Side-chain changes in a minibinder against an Asp23/Gls24 family protein

The target is an Asp23/Gls24 family envelope stress response protein from Bacillota.

Target sequence: MGVHFENEFGKIEITNDCIATIIGLSCMESYGVVGMASKSVADGIVTLLGRENLQKGIKVLAENDVVNVDIHIIVEYGTRIPVIAENIKERVSYAIEKYTGLKPGIINIFVDGIRL

Starting binder sequence: MLFKMIFYNKKYGIATQEFELSKDGKKLKIVQKLIKDGKKIVIAELEYDKETGDIKYKADPKYKKLIKLVQKYFKDLNKFFIEKLLR

A model of the two together, with the target as the first chain:
């Protein structure tokens, strides 16, 4: 469950797809990232996701105020993947805390493809 | 639909705010719905067009107070998404 505020009028819930979109937008700002990726279970084909589908490259598990996330990306050829991964972890951790109020947990980064 | 946010209101019930971005990334649609008697009722719709700068807005006046509450509670997130999705 995402961020909620309770008052005399009710409660607000931010869905996992919303959290995933926050994370995807943050990843798109990182140097070396071409975009978010989706990998087909049926044939293993990797698709570069447009901004309208960023959440499909991100799996969010929010438990006990902690957000764990699997992030699938495509990176530019010639970039240093460990550096990209550390930059993403920093940006995503910040965004989770800032926009959801939850604690960033485990952030797994999967480089599904490289754009030549 | 890209994602939704949910507002559980004691008076009105369950309202949602749903974000849709066009495939070319140039039009952002924000749709507010009320869930009533198992049915989804569109109570407001806003569309931003990045290329023309056009804003199309329509709202059901019957639900004016609910629409304002939803906008109030999601103000900061709405600003973030509008800025980032239309970049």
């Amino acid at each position: 469950m995402g961020v909620h505020f309770e008052n005399e009028f009710g409660k607000i819930e931010i869905t996992n797809d919303c959290i995933a979109t926050i994370i995807g937008l943050s990843c798109m700002e990182s140097y070396g990232v071409v975009g978010m990726a989706s990998k087909s279970v049926a044939d293993g084909i990797v698709t570069l996701l447009g901004r309208e589908n960023l959440q499909k490259g991100i799996k969010v598990l929010a438990e006990n105020d902690v957000v764990n996330v699997d992030i699938h990306i495509i990176v530019e050829y010639g970039t240093r993947i460990p550096v990209i991964a550390e930059n993403i972890k920093e940006r995503v951790s910040y965004a989770i805390e800032k926009y959801t109020g939850l604690k960033p947990g485990i952030i797994n980064i999967f480089v599904d493809g490289i754009r030549l | 639909m890209l994602f939704k946010m949910i507002f559980y209101n004691k008076k009105y019930g369950i309202a949602t705010q749903e974000f849709e971005l066009s495939k070319d990334g140039k039009k952002l649609k924000i749709v507010q719905k009320l869930i009533k008697d198992g049915k989804k009722i569109v109570i407001a719709e806003l569309e931003y067009d990045k290329e023309t700068g056009d804003i199309k807005y329509k709202a059901d006046p019957k639900y004016k107070k609910l629409i304002k509450l939803v906008q109030k509670y999601f103000k900061d997130l709405n600003k973030f998404f509008i800025e980032k999705l239309l970049r």

All structures and outcomes here are computed: a prediction, not an assay, decides each comparison.

Round 1 sets Leu21 to Ser against the starting design, the first incumbent: the variant is predicted to bind more weakly. Leu21, on the binder's second strand, rests against target Arg51 and Glu52, whereas serine keeps no stable contact. The stems of these charged side chains offer a nonpolar surface, which a short, polar serine is probably unable to cover.

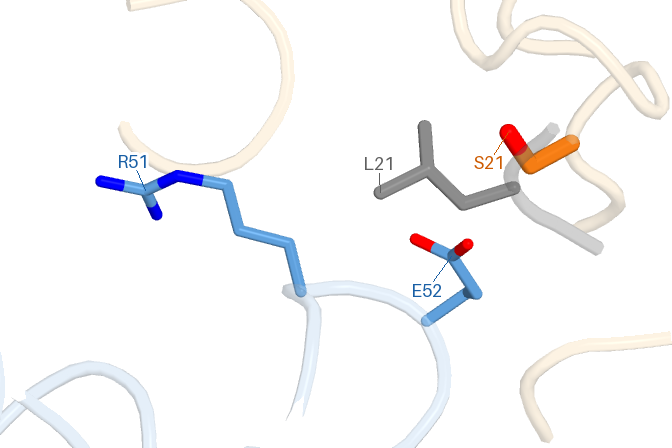
Leu21 to Ser beside target Arg51 and Glu52, with the old side chain in gray, the new one in orange and target residues in blue. Each close-up shows one of several predicted models, with close polar atoms joined by dashes; only those that persist from model to model count as bonds in the text.

Round 2 evaluates Lys4 to Met, and the predicted verdict is neutral. This position on the binder's first strand hydrogen-bonds to target Thr15 through its backbone, which methionine does too, plausibly explaining the tolerance. Binder Tyr73 also picks up target Phe9, without evident benefit. Lys4 stays.

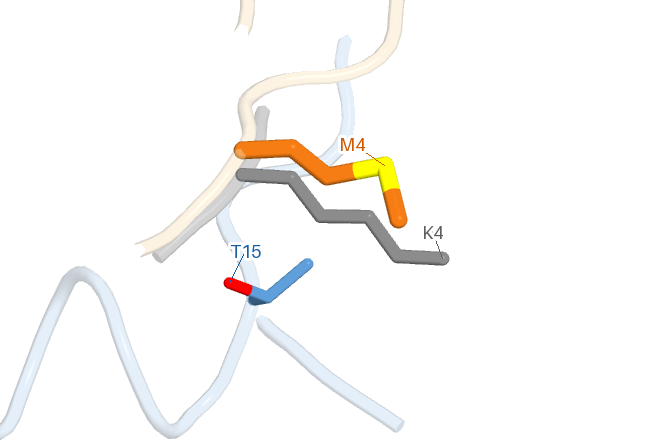
Lys4 to Met, with target Thr15.

In round 3, what Leu2 to Tyr does is leave predicted binding about as it was. Near the start of the binder's first strand, Leu2 lies against target Thr21 and Glu52 and bonds to Gln55 through its backbone. Tyrosine keeps only the hydrogen bond, but binder Met1 takes over both packing partners and adds a backbone bond to Glu52, which may compensate. The incumbent stands.

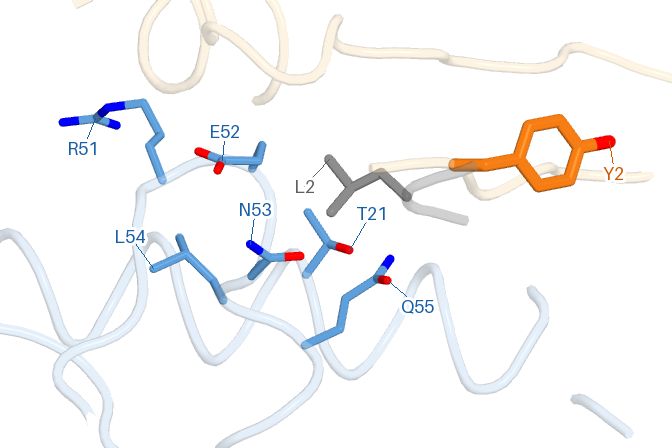
Leu2 to Tyr, with target Thr21 and the stretch from Arg51 to Gln55.

With Arg87 to Ala in round 4, predicted engagement of the target intensifies. The binder's terminal residue gives up a salt bridge with target Glu29, and alanine only grazes target Arg51. These contacts do not explain the gain, although an exposed salt bridge can be worth little once the costs of shedding water and immobilizing a long side chain are paid. Ala87 is carried forward.

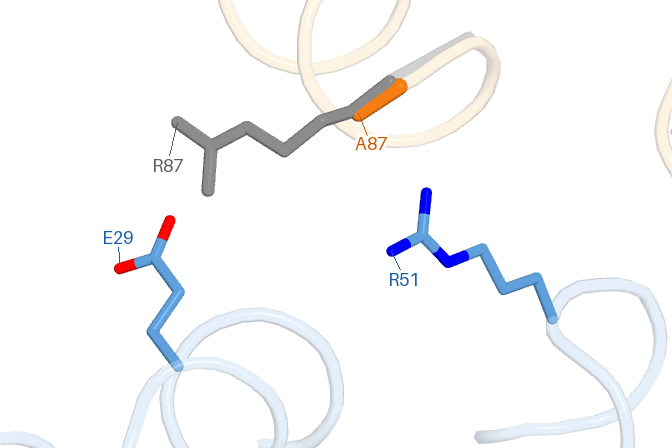
Arg87 to Ala, with target Glu29 and Arg51.

Round 5 sets Ile6 to Trp, Asn9 to Val and Tyr73 to Met together against the incumbent: the variant is predicted to bind far more weakly. On the binder's first strand, Trp6 keeps the backbone pairing and packing with target Glu13 but loses Thr15, and Val9 lacks asparagine's hydrogen bond to the backbone of target Phe9. On the binder's helix, Met73 retains target Ile12 and reaches Phe9 but forfeits the hydrogen bond and packing with Asn7. Binder Leu2 and Phe3 also shed contacts, while binder Asp76 gains a salt bridge to target Lys98. No single change can be blamed, and none is kept.

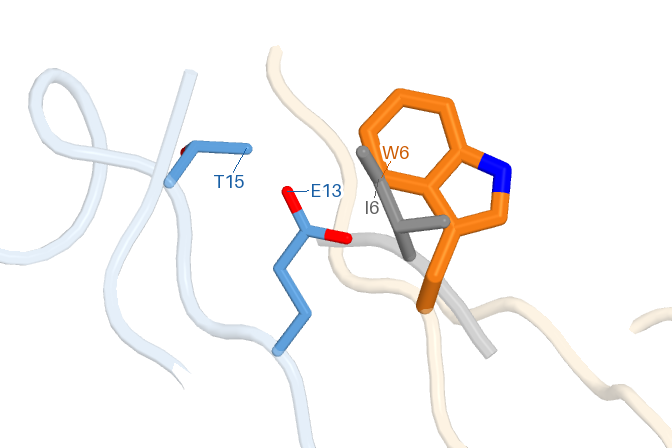
Ile6 to Trp, with target Glu13 and Thr15.

Round 6 evaluates Phe81 to Val, and the predicted verdict is a loss. From the binder's helix, Phe81 spans Cys18, Thr21, Ile22 and Leu25 on a target helix, whereas valine reaches only Leu25. Nearby, binder Leu77 exchanges target Ile14 for Ile22. This largely nonpolar patch appears to need a broader side chain than valine, and Phe81 is retained.

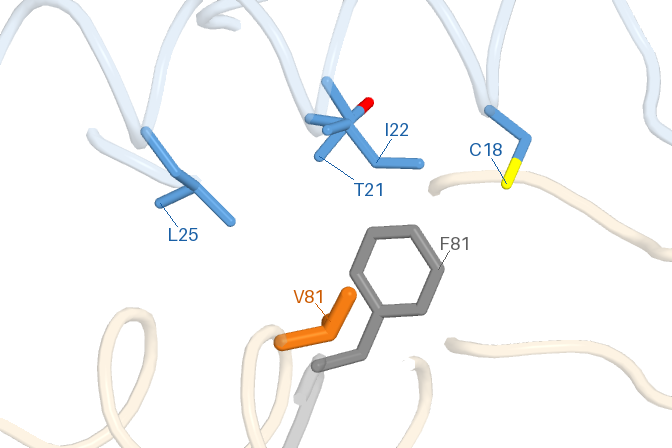
Phe81 to Val, with target Cys18, Thr21, Ile22 and Leu25.

The effect of Met5 to Leu in round 7 is to leave modelled binding essentially as it was. Leucine preserves this first-strand position's contact with target Cys18 and adds Ile14, while binder Leu2 loses target Glu52. Two hydrophobic residues of similar size seem to serve equally well here. The incumbent keeps Met5.

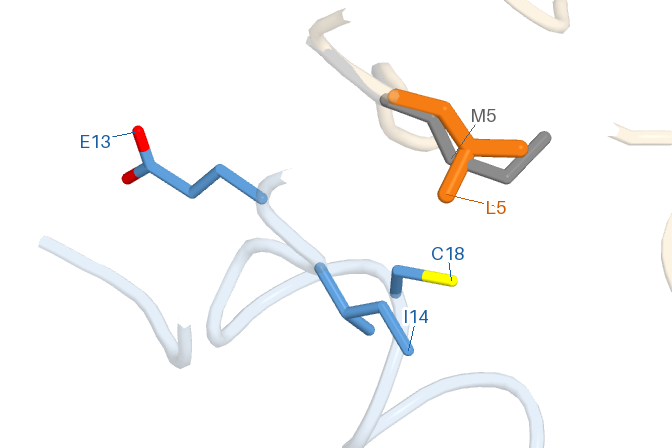
Met5 to Leu, with target Glu13, Ile14 and Cys18.

With Leu86 to Ile in round 8, predicted engagement of the target wanes. Neither residue, in the binder's tail, touches the target consistently, so the contacts offer no explanation. Isoleucine branches closer to the backbone and might disturb the end of the adjoining helix, but that is conjecture. Leu86 stays.

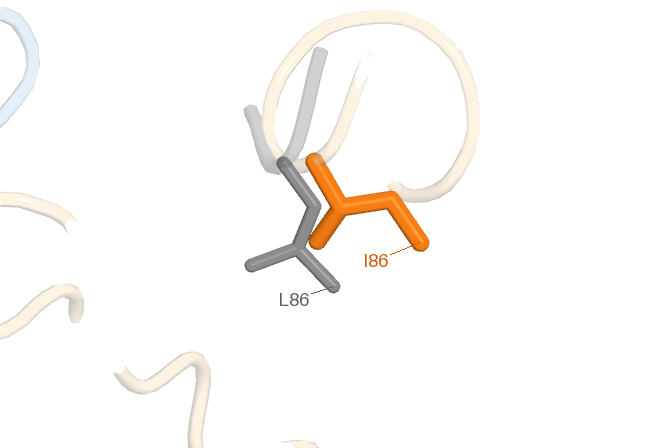
Leu86 to Ile, with no target residue near enough to be drawn.

Round 9 compares the combination of Leu2 to Met, Leu21 to Met and Tyr73 to His with the incumbent: the two designs are predicted to bind about equally. Both methionines hold on to target Glu52, although Met2 loses target Thr21 and Met21 loses target Arg51. His73 preserves the hydrogen bond to target Asn7 and lies against Phe9 and Ile12, while binder Phe7 leaves Ile12. Methionine may supply the nonpolar reach at binder position 21 that serine lacks, though opposing effects could be cancelling within the set. The changes are not adopted.

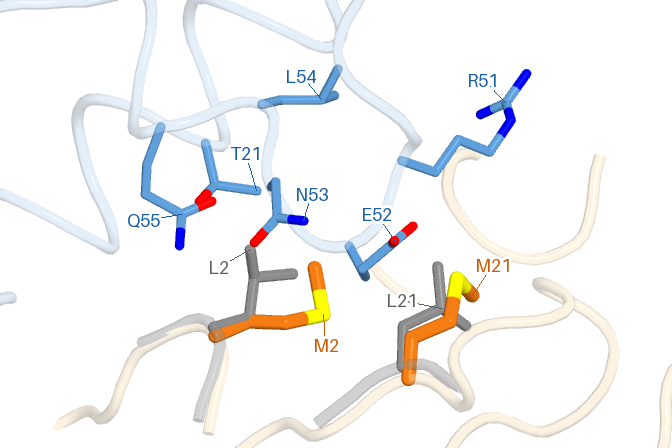
Leu2 to Met and Leu21 to Met, with target Thr21 and Arg51 through Gln55.

Round 10 evaluates Lys23 to Tyr, and the predicted verdict is a large loss. Lys23, in a binder loop, only brushes target Glu52, and tyrosine makes no lasting contact. The larger differences lie elsewhere: binder Leu2 loses target Thr21, Glu52 and Gln55, binder Met1 moves onto Thr21, and binder Asp76 meets target Lys98 and Tyr99. A positive charge near Glu52 may help to position the binder even without close contact. Lys23 is retained.

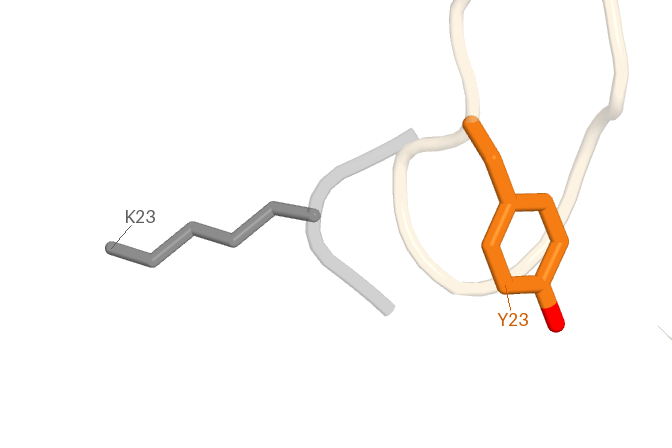
Lys23 to Tyr, with the old binder laid onto the new pose and no target residue near enough to be drawn.

In round 11, what Leu2 to Asn, Tyr73 to His and Leu77 to Trp do together is sharply reduce predicted binding. Binder Asn2 has no stable hold on the target, and Met1 steps onto target Thr21 and Glu52. His73 makes the same contacts as in round 9. On the binder's helix, Trp77 keeps target Ile14 and Tyr99, adds target Phe5 and bonds to the backbone of Tyr99, so extra contacts need not mean a better design. Because histidine appears in an earlier neutral set, suspicion falls on the polar Asn2 or the bulky Trp77, but neither is tested alone. The incumbent stands.

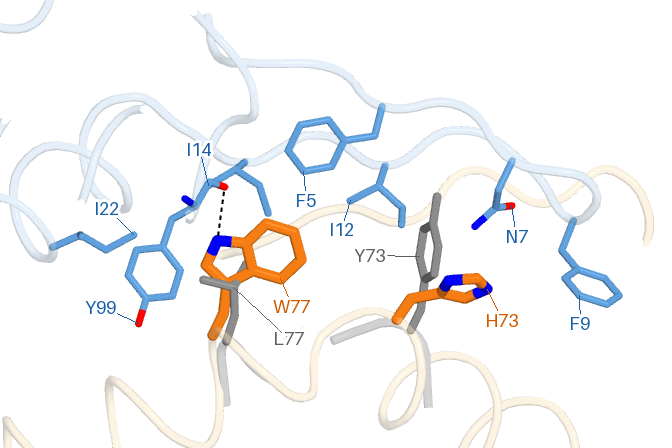
Tyr73 to His and Leu77 to Trp, with target Phe5, Asn7, Phe9, Ile12, Ile14, Ile22 and Tyr99.

With Ser22 to Leu in round 12, computed engagement of the target weakens. This binder loop position loses its faint contact with target Glu52. Binder Leu2 also parts from target Thr21 and Gln55, and binder Phe7 from target Ile12, although binder Leu77 gains target Ile22. A small polar residue may suit the shape of the loop, which would make the effect indirect. Ser22 stays.

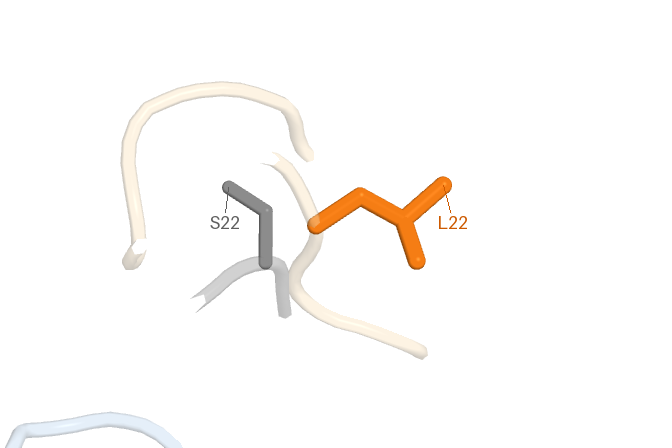
Ser22 to Leu, with no target residue within drawing range.

Round 13 sets Asn9 to Ser against the incumbent: the variant is predicted to bind more tightly. At the end of the binder's first strand, serine gives up asparagine's hydrogen bond to the backbone of target Phe9 and only skims Phe9 and Gly10. The neighboring binder Lys10, however, now bonds to the backbone of target Glu8, pairs its own backbone with that of Phe9 and rests against that residue. The smaller side chain may let the binder's loop settle against the target's, outweighing a further lost hydrogen bond between binder Tyr73 and target Asn7. Ser9 is carried forward alongside Ala87.

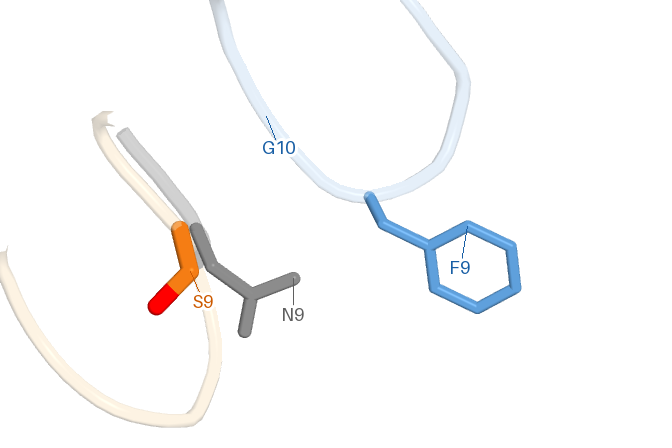
Asn9 to Ser, with target Phe9 and Gly10.

Round 14 evaluates Leu2 to Ile, Gly25 to Lys and Tyr73 to Leu, and the predicted verdict is a gain. Where glycine has no steady partner, Lys25 extends from a binder loop to lie along target Glu52 and form a salt bridge with it. Of their predecessors' contacts, Ile2 keeps only target Glu52 and Leu73 only target Ile12. Binder Leu77 and Lys84 add packing against target Ile22 and Glu29, respectively, while binder Ile6 loses target Thr15. The new charge pair is a plausible contributor, in keeping with round 10, but its share cannot be separated from the others. All three changes enter the incumbent.

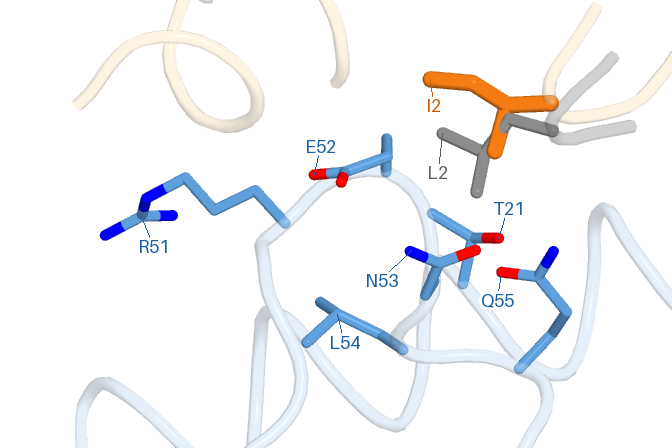
Leu2 to Ile, with target Thr21 and Arg51 through Gln55.

The effect of Phe7 to Arg in round 15 is to reduce predicted binding greatly. In the incumbent, this first-strand ring covers target Phe9 and Gly10. Arginine still touches Phe9 and bonds to its backbone, but it leaves Gly10, and binder Lys10 loses its hydrogen bonds to target Glu8 and Phe9. Binder Ile2 also leaves target Glu52, and the bridge from binder Asp76 to target Lys98 reappears. A flexible, charged side chain seems a poor substitute for a flat, nonpolar ring against this loop. Phe7 is retained.

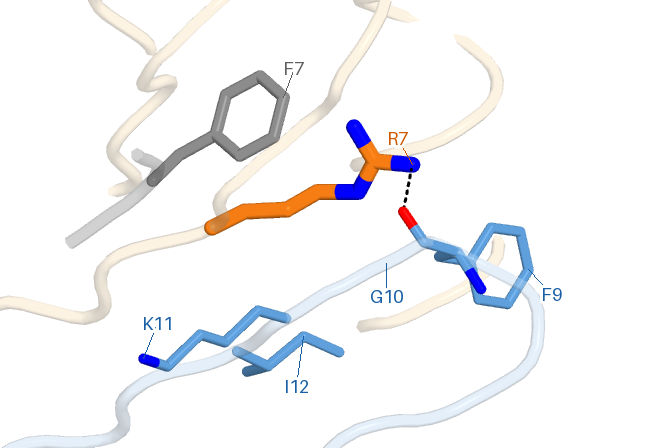
Phe7 to Arg, with target Phe9, Gly10, Lys11 and Ile12.

With Phe3 to Tyr, Lys10 to Arg and Leu69 to Arg in round 16, predicted engagement of the target falls steeply. Tyr3, on the binder's first strand, keeps target Asp17, Cys18 and Thr21. Arg10 loses lysine's hydrogen bonds and scarcely reaches target Glu8, Phe9 and Gly10, while Arg69, on the helix, still meets target Phe9 but brings a charge to a nonpolar contact. Binder Phe7 comes away from the same loop, and binder Asp76 again pairs with target Lys98. Disruption around Phe9 is a likely cause, although the changes are not separated and the added hydroxyl of Tyr3 may also matter. None is kept.

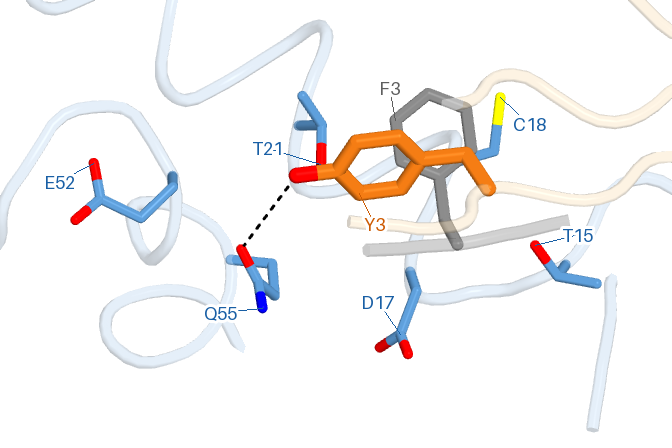
Phe3 to Tyr, with target Thr15, Asp17, Cys18, Thr21, Glu52 and Gln55.

Round 17 compares Phe3 to Leu with the incumbent: the variant is expected to bind more weakly. Leucine keeps target Cys18 and Thr21 but not Asp17. Binder Met5 shifts from target Cys18 to Ile14, and binder Ile2 cedes target Glu52 to Met1. The aromatic ring probably covers this end of the target helix more fully, and Phe3 stays.

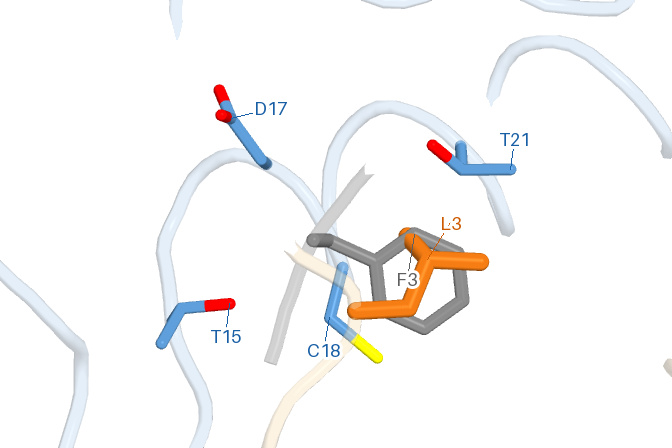
Phe3 to Leu, with target Thr15, Asp17, Cys18 and Thr21.

The best design overall is the incumbent from round 14, which carries Leu2 to Ile, Asn9 to Ser, Gly25 to Lys, Tyr73 to Leu and Arg87 to Ala. It is predicted to bind far better than the starting design, and its interface is modelled with confidence.

Final binder sequence: MIFKMIFYSKKYGIATQEFELSKDKKKLKIVQKLIKDGKKIVIAELEYDKETGDIKYKADPKYKKLIKLVQKLFKDLNKFFIEKLLA

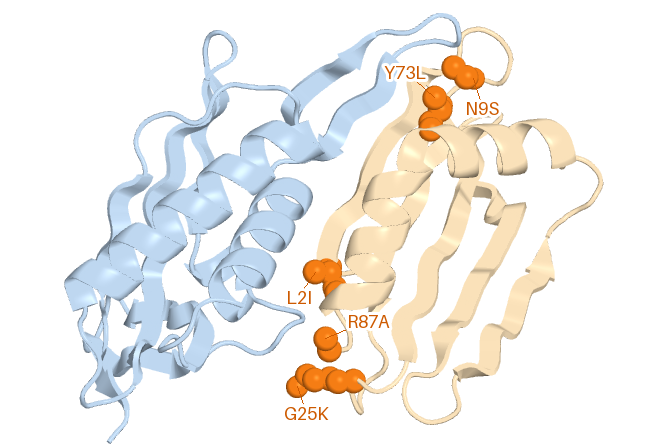
The final complex, with the target in pale blue, the binder in pale orange and side chains that differ from the start as orange spheres.

The predictions favor a binder that pairs a strand with the target's strand and covers the adjacent helix with large nonpolar side chains. The backbones of binder Lys4, Ile6 and Tyr8 bond to target Thr15, Glu13 and Lys11, respectively. Binder Phe3 and Phe81 cover the target helix between Asp17 and Leu25, and each does better than the smaller aliphatic residue tried in its place. Binder Leu73, Phe74, Leu77, Phe80 and Leu85 extend this surface over target Ile12, Ile14, Ile22, Leu25 and Tyr99, though none is varied alone. There is some latitude at binder positions 2, 4 and 5, which accept tyrosine, methionine and leucine, respectively.

At the target loop from Glu8 to Gly10, the favored binder has an aromatic Phe7, a small Ser9 and a Lys10 that bonds to the loop's backbone, with nonpolar Leu69 alongside. Near target Glu52, it has a nonpolar residue at position 21, a small Ser22 and a positive Lys23, joined by Lys25 as part of a successful combination. Its tail does better with leucine than isoleucine at 86 and with alanine than arginine at 87. The predictions argue against shrinking the aromatic anchors, placing arginine against target Phe9, or putting bulky uncharged residues at binder positions 22 and 23. They also caution against valuing a salt bridge for its own sake, since the one from binder Asp76 to target Lys98 arises only in variants predicted to bind far more weakly.